The target is a periplasmic heavy metal sensor from a Gammaproteobacteria bacterium, or possibly one domain of it. Its site is helical, with hydrophobic side chains set among polar and charged ones.

Target sequence: MKRVLLAVLALAPQASMSANQSPYAGEQLRPIASMSSQEIISLRSGEGMGFAKLAELNHYPGPKHVLELADDLGLTPSQLSQTEALFKEMKSNAMALGEELIEAETTLDSEFSGGSISARKLESALLAIATIRAQLRYVHLEAHLRQKKILTKEQVARYDEARGYRGKAHKHSGHSGSHD

The starting design was a 76-residue minibinder: SVKVFIIWIKLITAIIFGNEEKMKELKKEYPKYAKLMEKLYDKAMSEGGDLNAKVFMELAKEFMEKGEEIKKEEKQ

All structures and binding outcomes here were computed, not measured. Each step made substitutions in the parent, the best binder up to that point, and was compared with it.

## Step 1

With phenylalanine in place of Leu11, methionine in place of Thr13 and tyrosine in place of Phe56, predicted affinity was essentially unchanged. In helix 4, Tyr56 kept the packing on target Leu127 and Ala128 and hydrogen-bonded to the latter's backbone. In helix 1, Met13 reached target Ala104 and Thr107, while Phe11 made no lasting contact. Binder Leu51 stopped packing on target Ser124, perhaps offsetting the gains. The parent stayed.

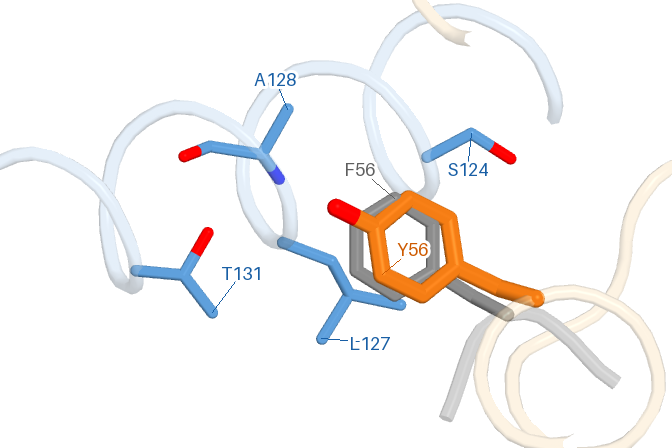
Tyrosine (orange) in place of Phe56 (gray), with target Ser124, Leu127, Ala128 and Thr131 (blue). The close-ups each come from a single predicted structure, whose polar contacts are dashed; a bond that most other predictions lack is treated as absent in the text.

## Step 2

Arginine in place of Lys10, valine in place of Ile16 and glutamate in place of Phe17 were predicted to weaken binding greatly. No reliable complex emerged. These helix 1 positions had supplied, respectively, a salt bridge to target Glu100, packing on Ser124 and Ala125, and a ring against Thr107, Glu111, Lys121 and Ala125. Glutamate probably replaced that ring poorly and may have repelled Glu111.

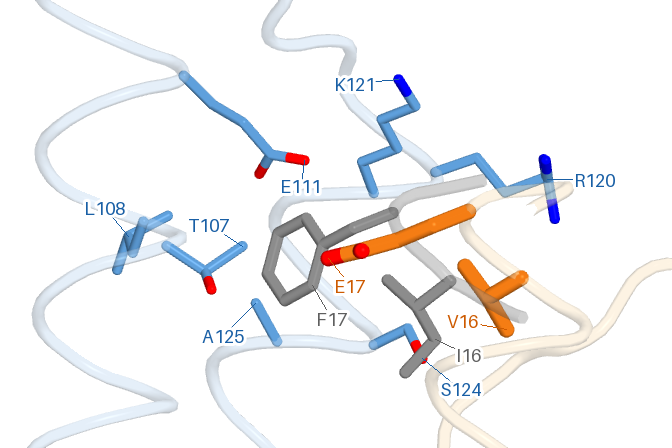
Glutamate at 17 and valine at 16, with target Thr107, Glu111, Lys121, Ser124 and Ala125.

## Step 3

Alanine in place of Phe5, glutamine in place of Lys22 and methionine in place of Phe56 gave a much lower predicted affinity. The binder's placement became uncertain. Phe5, in helix 1, had covered target Leu97, Thr131, Ile132 and Gln135, a patch alanine was probably too small to fill. The ring at 56 went too, while Lys22 in helix 2 had only grazed target Glu103.

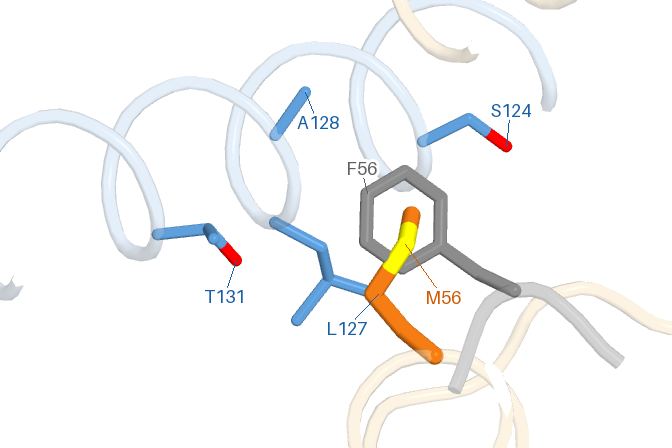
Methionine at 56, with target Leu127 and Ala128.

## Step 4

After valine in place of Leu51, leucine in place of Ala53 and methionine in place of Phe56, the modelled interface deteriorated sharply. Loop residue Leu51 had held target Ser124 through packing and a backbone hydrogen bond, and Ala53 in helix 4 had brushed target Glu123 and Leu127. Crowding or loss of the flat ring could be responsible, but no dependable model remained to tell.

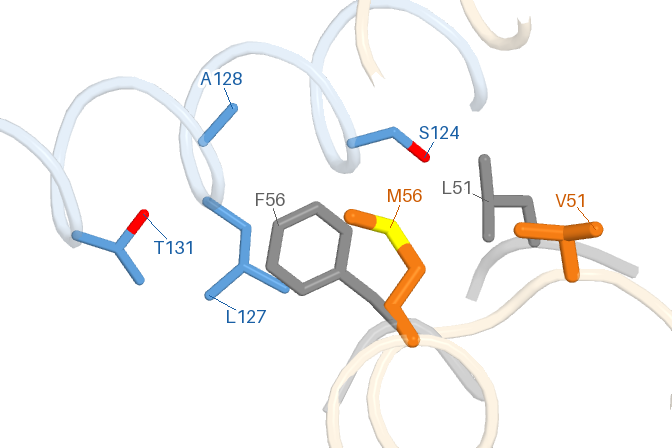
Methionine at 56 and valine at 51, with target Ser124, Leu127 and Ala128.

## Step 5

Tyrosine in place of Lys3, lysine in place of Glu25 and tyrosine in place of Phe56 were predicted to strengthen binding. Tyr56 retained its packing and this time hydrogen-bonded to target Thr131, while binder Ile9 gained contact with target Glu100. Positions 3 and 25, in helices 1 and 2, had no persistent contacts. The hydroxyl plausibly helped, although the same substitution brought no net gain in step 1. This design became the parent.

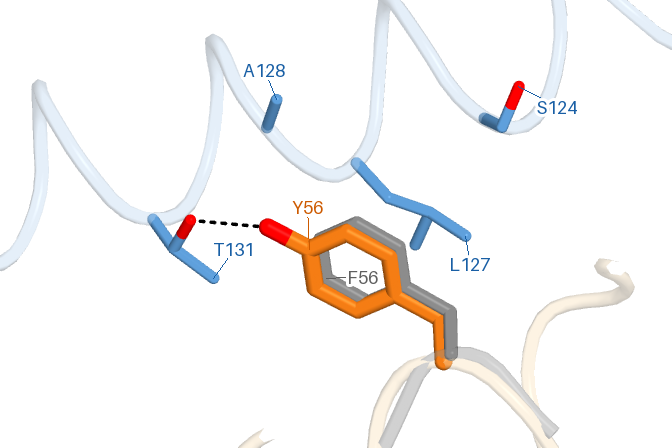
Tyrosine at 56, with target Leu127, Ala128 and Thr131.

## Step 6

A variant with leucine in place of Val2, leucine in place of Phe5 and valine in place of Ile6 was expected to be a far weaker binder. It found no convincing orientation. Val2 had rested on target Asn93 and Leu97, and Ile6 on target Ala96 and Glu100. The start of helix 1 stayed hydrophobic, so shape probably mattered as well.

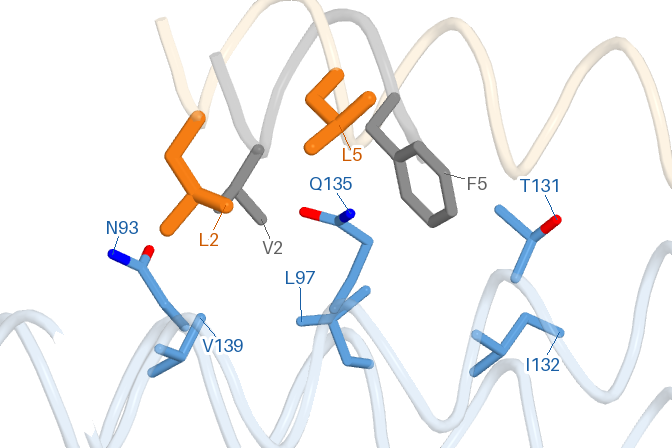
Leucines at 2 and 5, with target Asn93, Leu97, Ile132 and Gln135.

## Step 7

Predicted affinity fell steeply with threonine in place of Ile6, valine in place of Ile9 and glutamine in place of Lys22. The complex could not be modelled reliably. Ile9 had packed on target Glu100, Ala128 and Ile132, and Lys22 had by then formed a salt bridge with target Glu103. Shortening both helix 1 isoleucines while removing that charge may have loosened the fit.

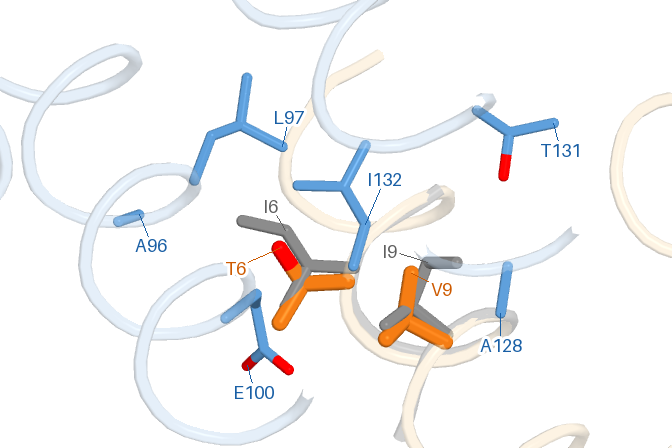
Valine at 9 and threonine at 6, with target Ala96, Glu100, Ala128 and Ile132.

## Step 8

With valine in place of Ile6, leucine in place of Ala60 and arginine in place of Lys61, the modelled interface improved. Val6 kept target Glu100 but lost Ala96 in this model. In helix 4, Leu60 grazed target Thr131, Arg61 made no stable contact, and Tyr56 now also packed on Thr131. Leucine may have supported the tyrosine, though no substitution was isolated. All three passed into the new parent.

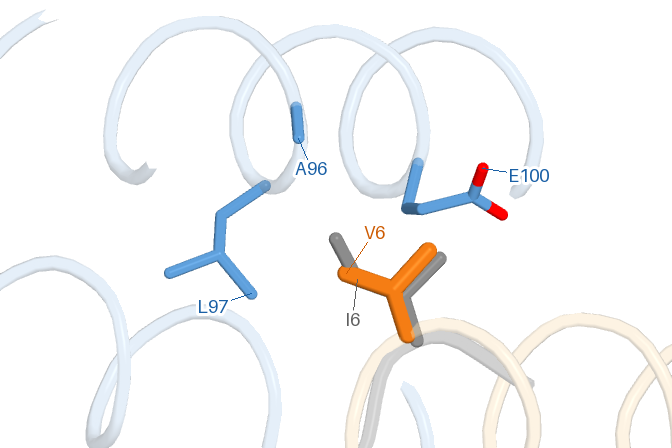
Valine at 6, with target Ala96, Leu97 and Glu100.

## Step 9

Tyrosine in place of Phe5, leucine in place of Ile9 and histidine in place of Tyr56 were predicted to weaken binding severely. No trustworthy arrangement remained. A hydroxyl at 5 may have suited target Leu97 and Ile132 poorly, leucine branches differently from isoleucine, and histidine may have been too short to reach target Thr131.

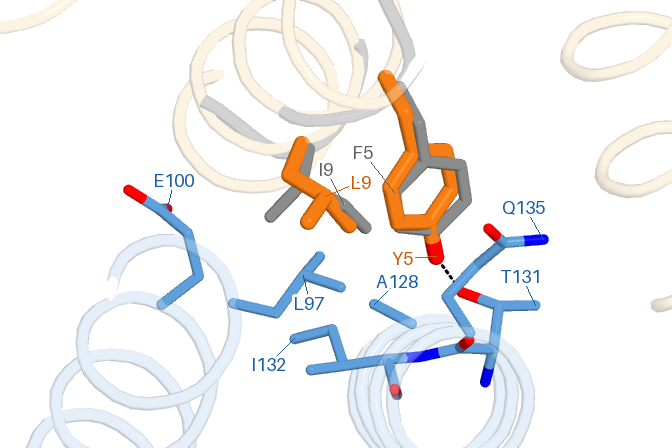
Tyrosine at 5 and leucine at 9, with target Leu97, Glu100 and Ile132.

## Step 10

Tryptophan in place of Phe5, leucine in place of Ile9 and methionine in place of Ile16 left predicted affinity far lower. The binding geometry was unresolved. Phe5 and Ile9 had both touched target Ile132, so a bulkier ring beside a reshaped neighbour may have crowded it. Leu9, shared with step 9, was equally suspect.

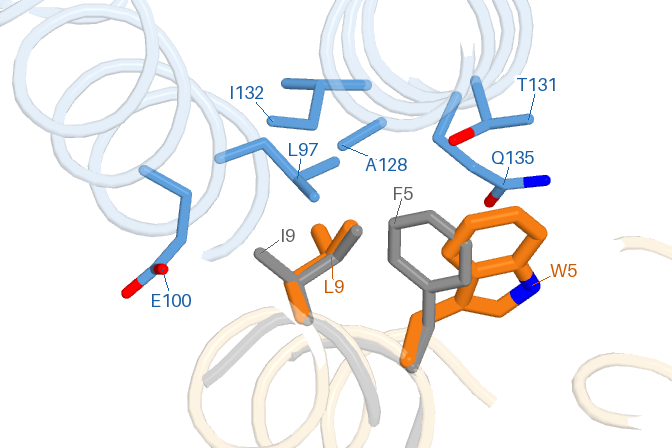
Leucine at 9 and tryptophan at 5, with target Leu97, Ile132 and Gln135.

## Step 11

The modelled interface deteriorated markedly with glutamate in place of Ile16, isoleucine in place of Tyr56 and isoleucine in place of Leu60. The model settled on no clear complex. Burying a charge against target Ser124 and Ala125 would probably be costly, and Ile56 could not hydrogen-bond to target Thr131 through its side chain.

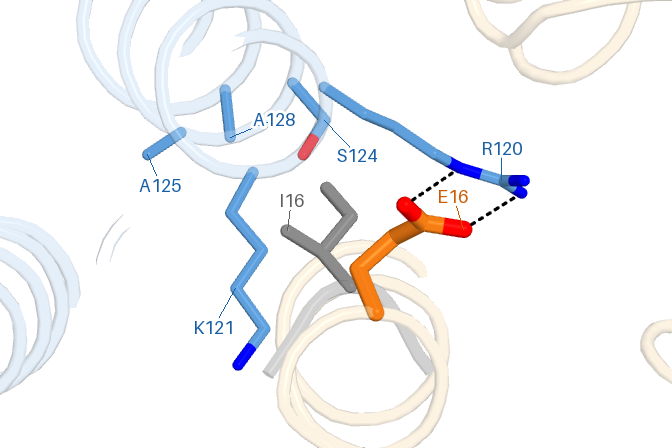
Glutamate at 16, with target Lys121, Ser124 and Ala125.

## Step 12

With arginine in place of Phe17, glutamate in place of Asp50 and glycine in place of Met57, the design was expected to be a much weaker binder. Its position was undefined. Besides losing the ring at 17, it lengthened loop residue Asp50, which had formed a salt bridge with target Arg120. Met57 had only skimmed target Thr131, but glycine may have destabilised helix 4.

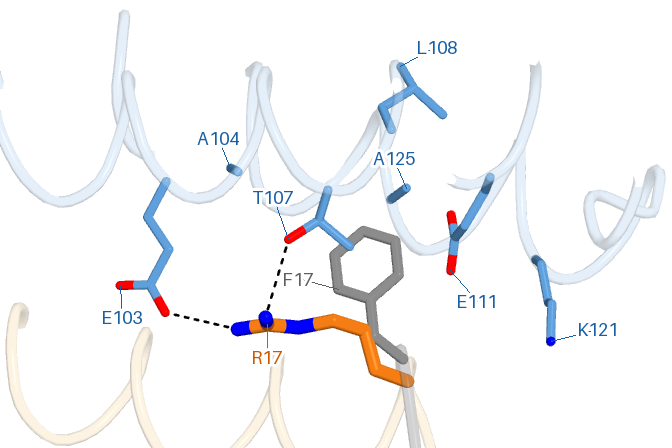
Arginine at 17, with target Thr107, Glu111, Lys121 and Ala125.

## Step 13

Leucine in place of Val2, leucine in place of Phe17 and glutamate in place of Ala53 lowered predicted affinity drastically. No credible complex formed. Leu17 may have covered less than the ring had, and Glu53 put a charge where alanine had packed on hydrophobic target Leu127.

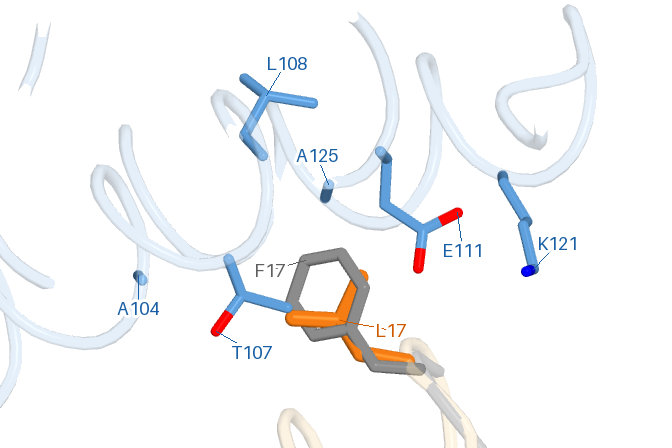
Leucine at 17, with target Thr107, Glu111, Lys121 and Ala125.

## Step 14

Alanine in place of Val2, proline in place of Ile16 and valine in place of Tyr56 were predicted to weaken binding heavily. The docking was unreliable. Proline probably disrupted helix 1, while the smaller side chains offered less surface to target Leu97 and Leu127.

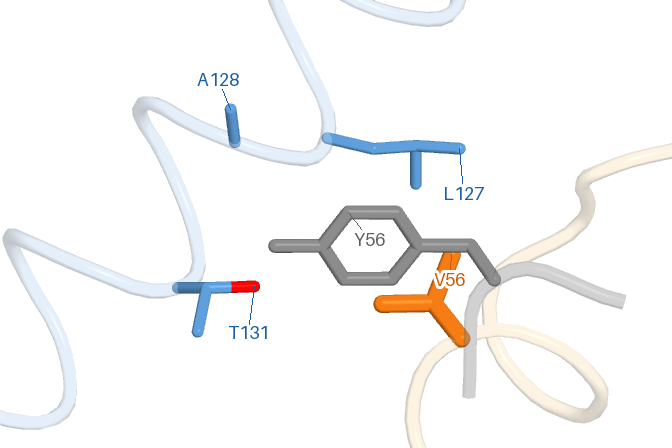
Valine at 56, with target Leu127, Ala128 and Thr131.

## Step 15

Predicted affinity was lower with arginine in place of Phe5, valine in place of Ala34 and glutamine in place of Leu60. Arg5 kept only target Gln135, giving up Leu97, Thr131 and Ile132. Helix 1 apparently shifted: Val2 moved from target Leu97 to Tyr138 and Val139, Val6 moved from Glu100 to Leu97, and Phe17 lost Lys121. Gln60 still grazed target Thr131, and Val34 in helix 3 made no lasting contact. Lost hydrophobic packing was the likeliest cause.

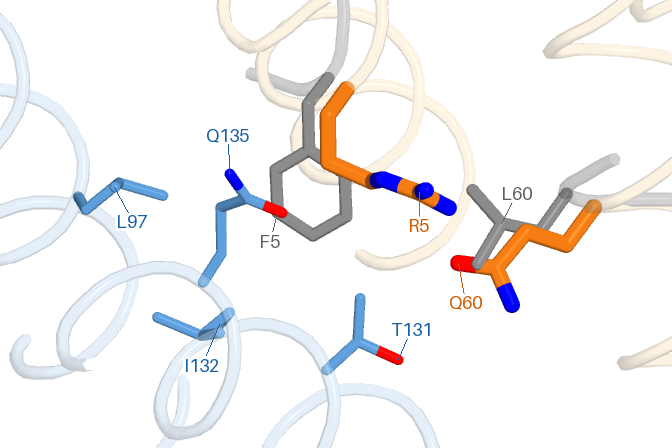
Arginine at 5 and glutamine at 60, with target Leu97, Thr131, Ile132 and Gln135.

## Step 16

Phenylalanine in place of Leu11 and glutamate in place of Lys35 produced what was expected to be a stronger binder. Neither position, in helices 1 and 3, touched the target consistently before or after, so the contacts did not explain the gain. This became the parent.

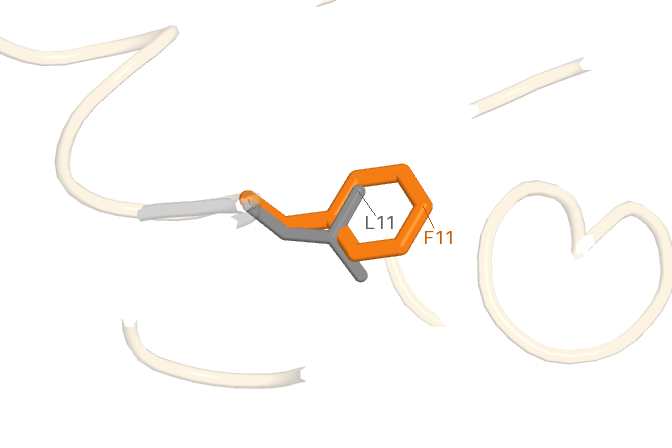
Phenylalanine at 11, with no target residue near enough to be drawn.

## Step 17

With methionine in place of Thr13, lysine in place of Glu47 and phenylalanine in place of Tyr56, the modelled interface deteriorated. Met13 packed on target Ala104, Thr107 and Ala128, and loop residue Lys47 made no persistent contact. Phe56 lost both packing and hydrogen bonding with target Thr131, and Ile16 lost target Ala125. These losses may have outweighed the methionine's gains, and the parent stayed.

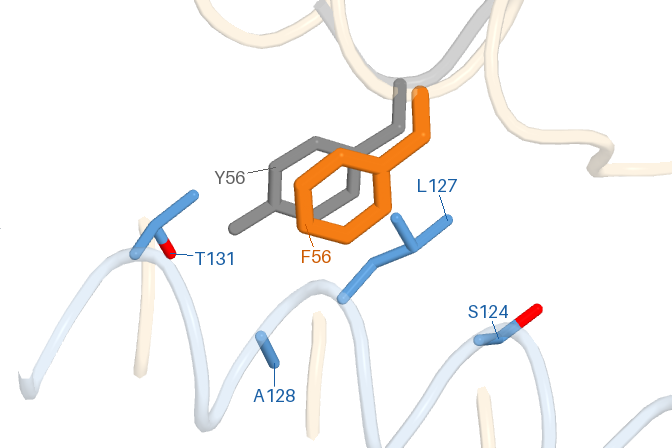
Phenylalanine at 56, with target Leu127, Ala128 and Thr131.

## What the predictions favor

The best design came from step 16 and carried the substitutions of steps 5, 8 and 16. Its interface was confidently modelled, with predicted affinity far above that of the start.

Final sequence: SVYVFVIWIKFITAIIFGNEEKMKKLKKEYPKYAELMEKLYDKAMSEGGDLNAKVYMELLREFMEKGEEIKKEEKQ

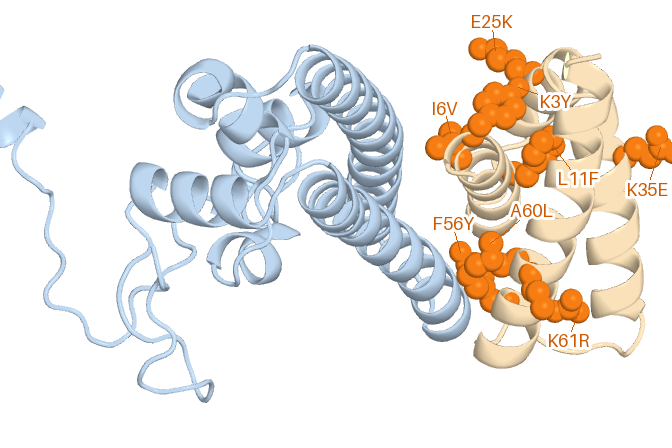
The final complex, target pale blue and binder pale orange, with side chains changed from the start as orange spheres.

Because substitutions came in groups, individual preferences remain inferences. The predictions favor phenylalanine at binder position 5, over target Leu97 and Ile132, and at 17, against target Thr107, Leu108 and Ala125. They favor branched hydrophobic support from binder Val2, Val6, Ile9, Ile16 and Leu51, a small residue at 53, and Tyr56 to pack on target Leu127 and Ala128 while hydrogen-bonding to Thr131. Binder Lys10, Lys22 and Asp50 supplied charges complementary to target Glu100, Glu103 and Arg120.

The predictions argue against charges at binder positions 5, 16, 17 and 53, proline or glycine within the contacting helices, and reshaping the rings at 5 and 17 or removing the one at 56.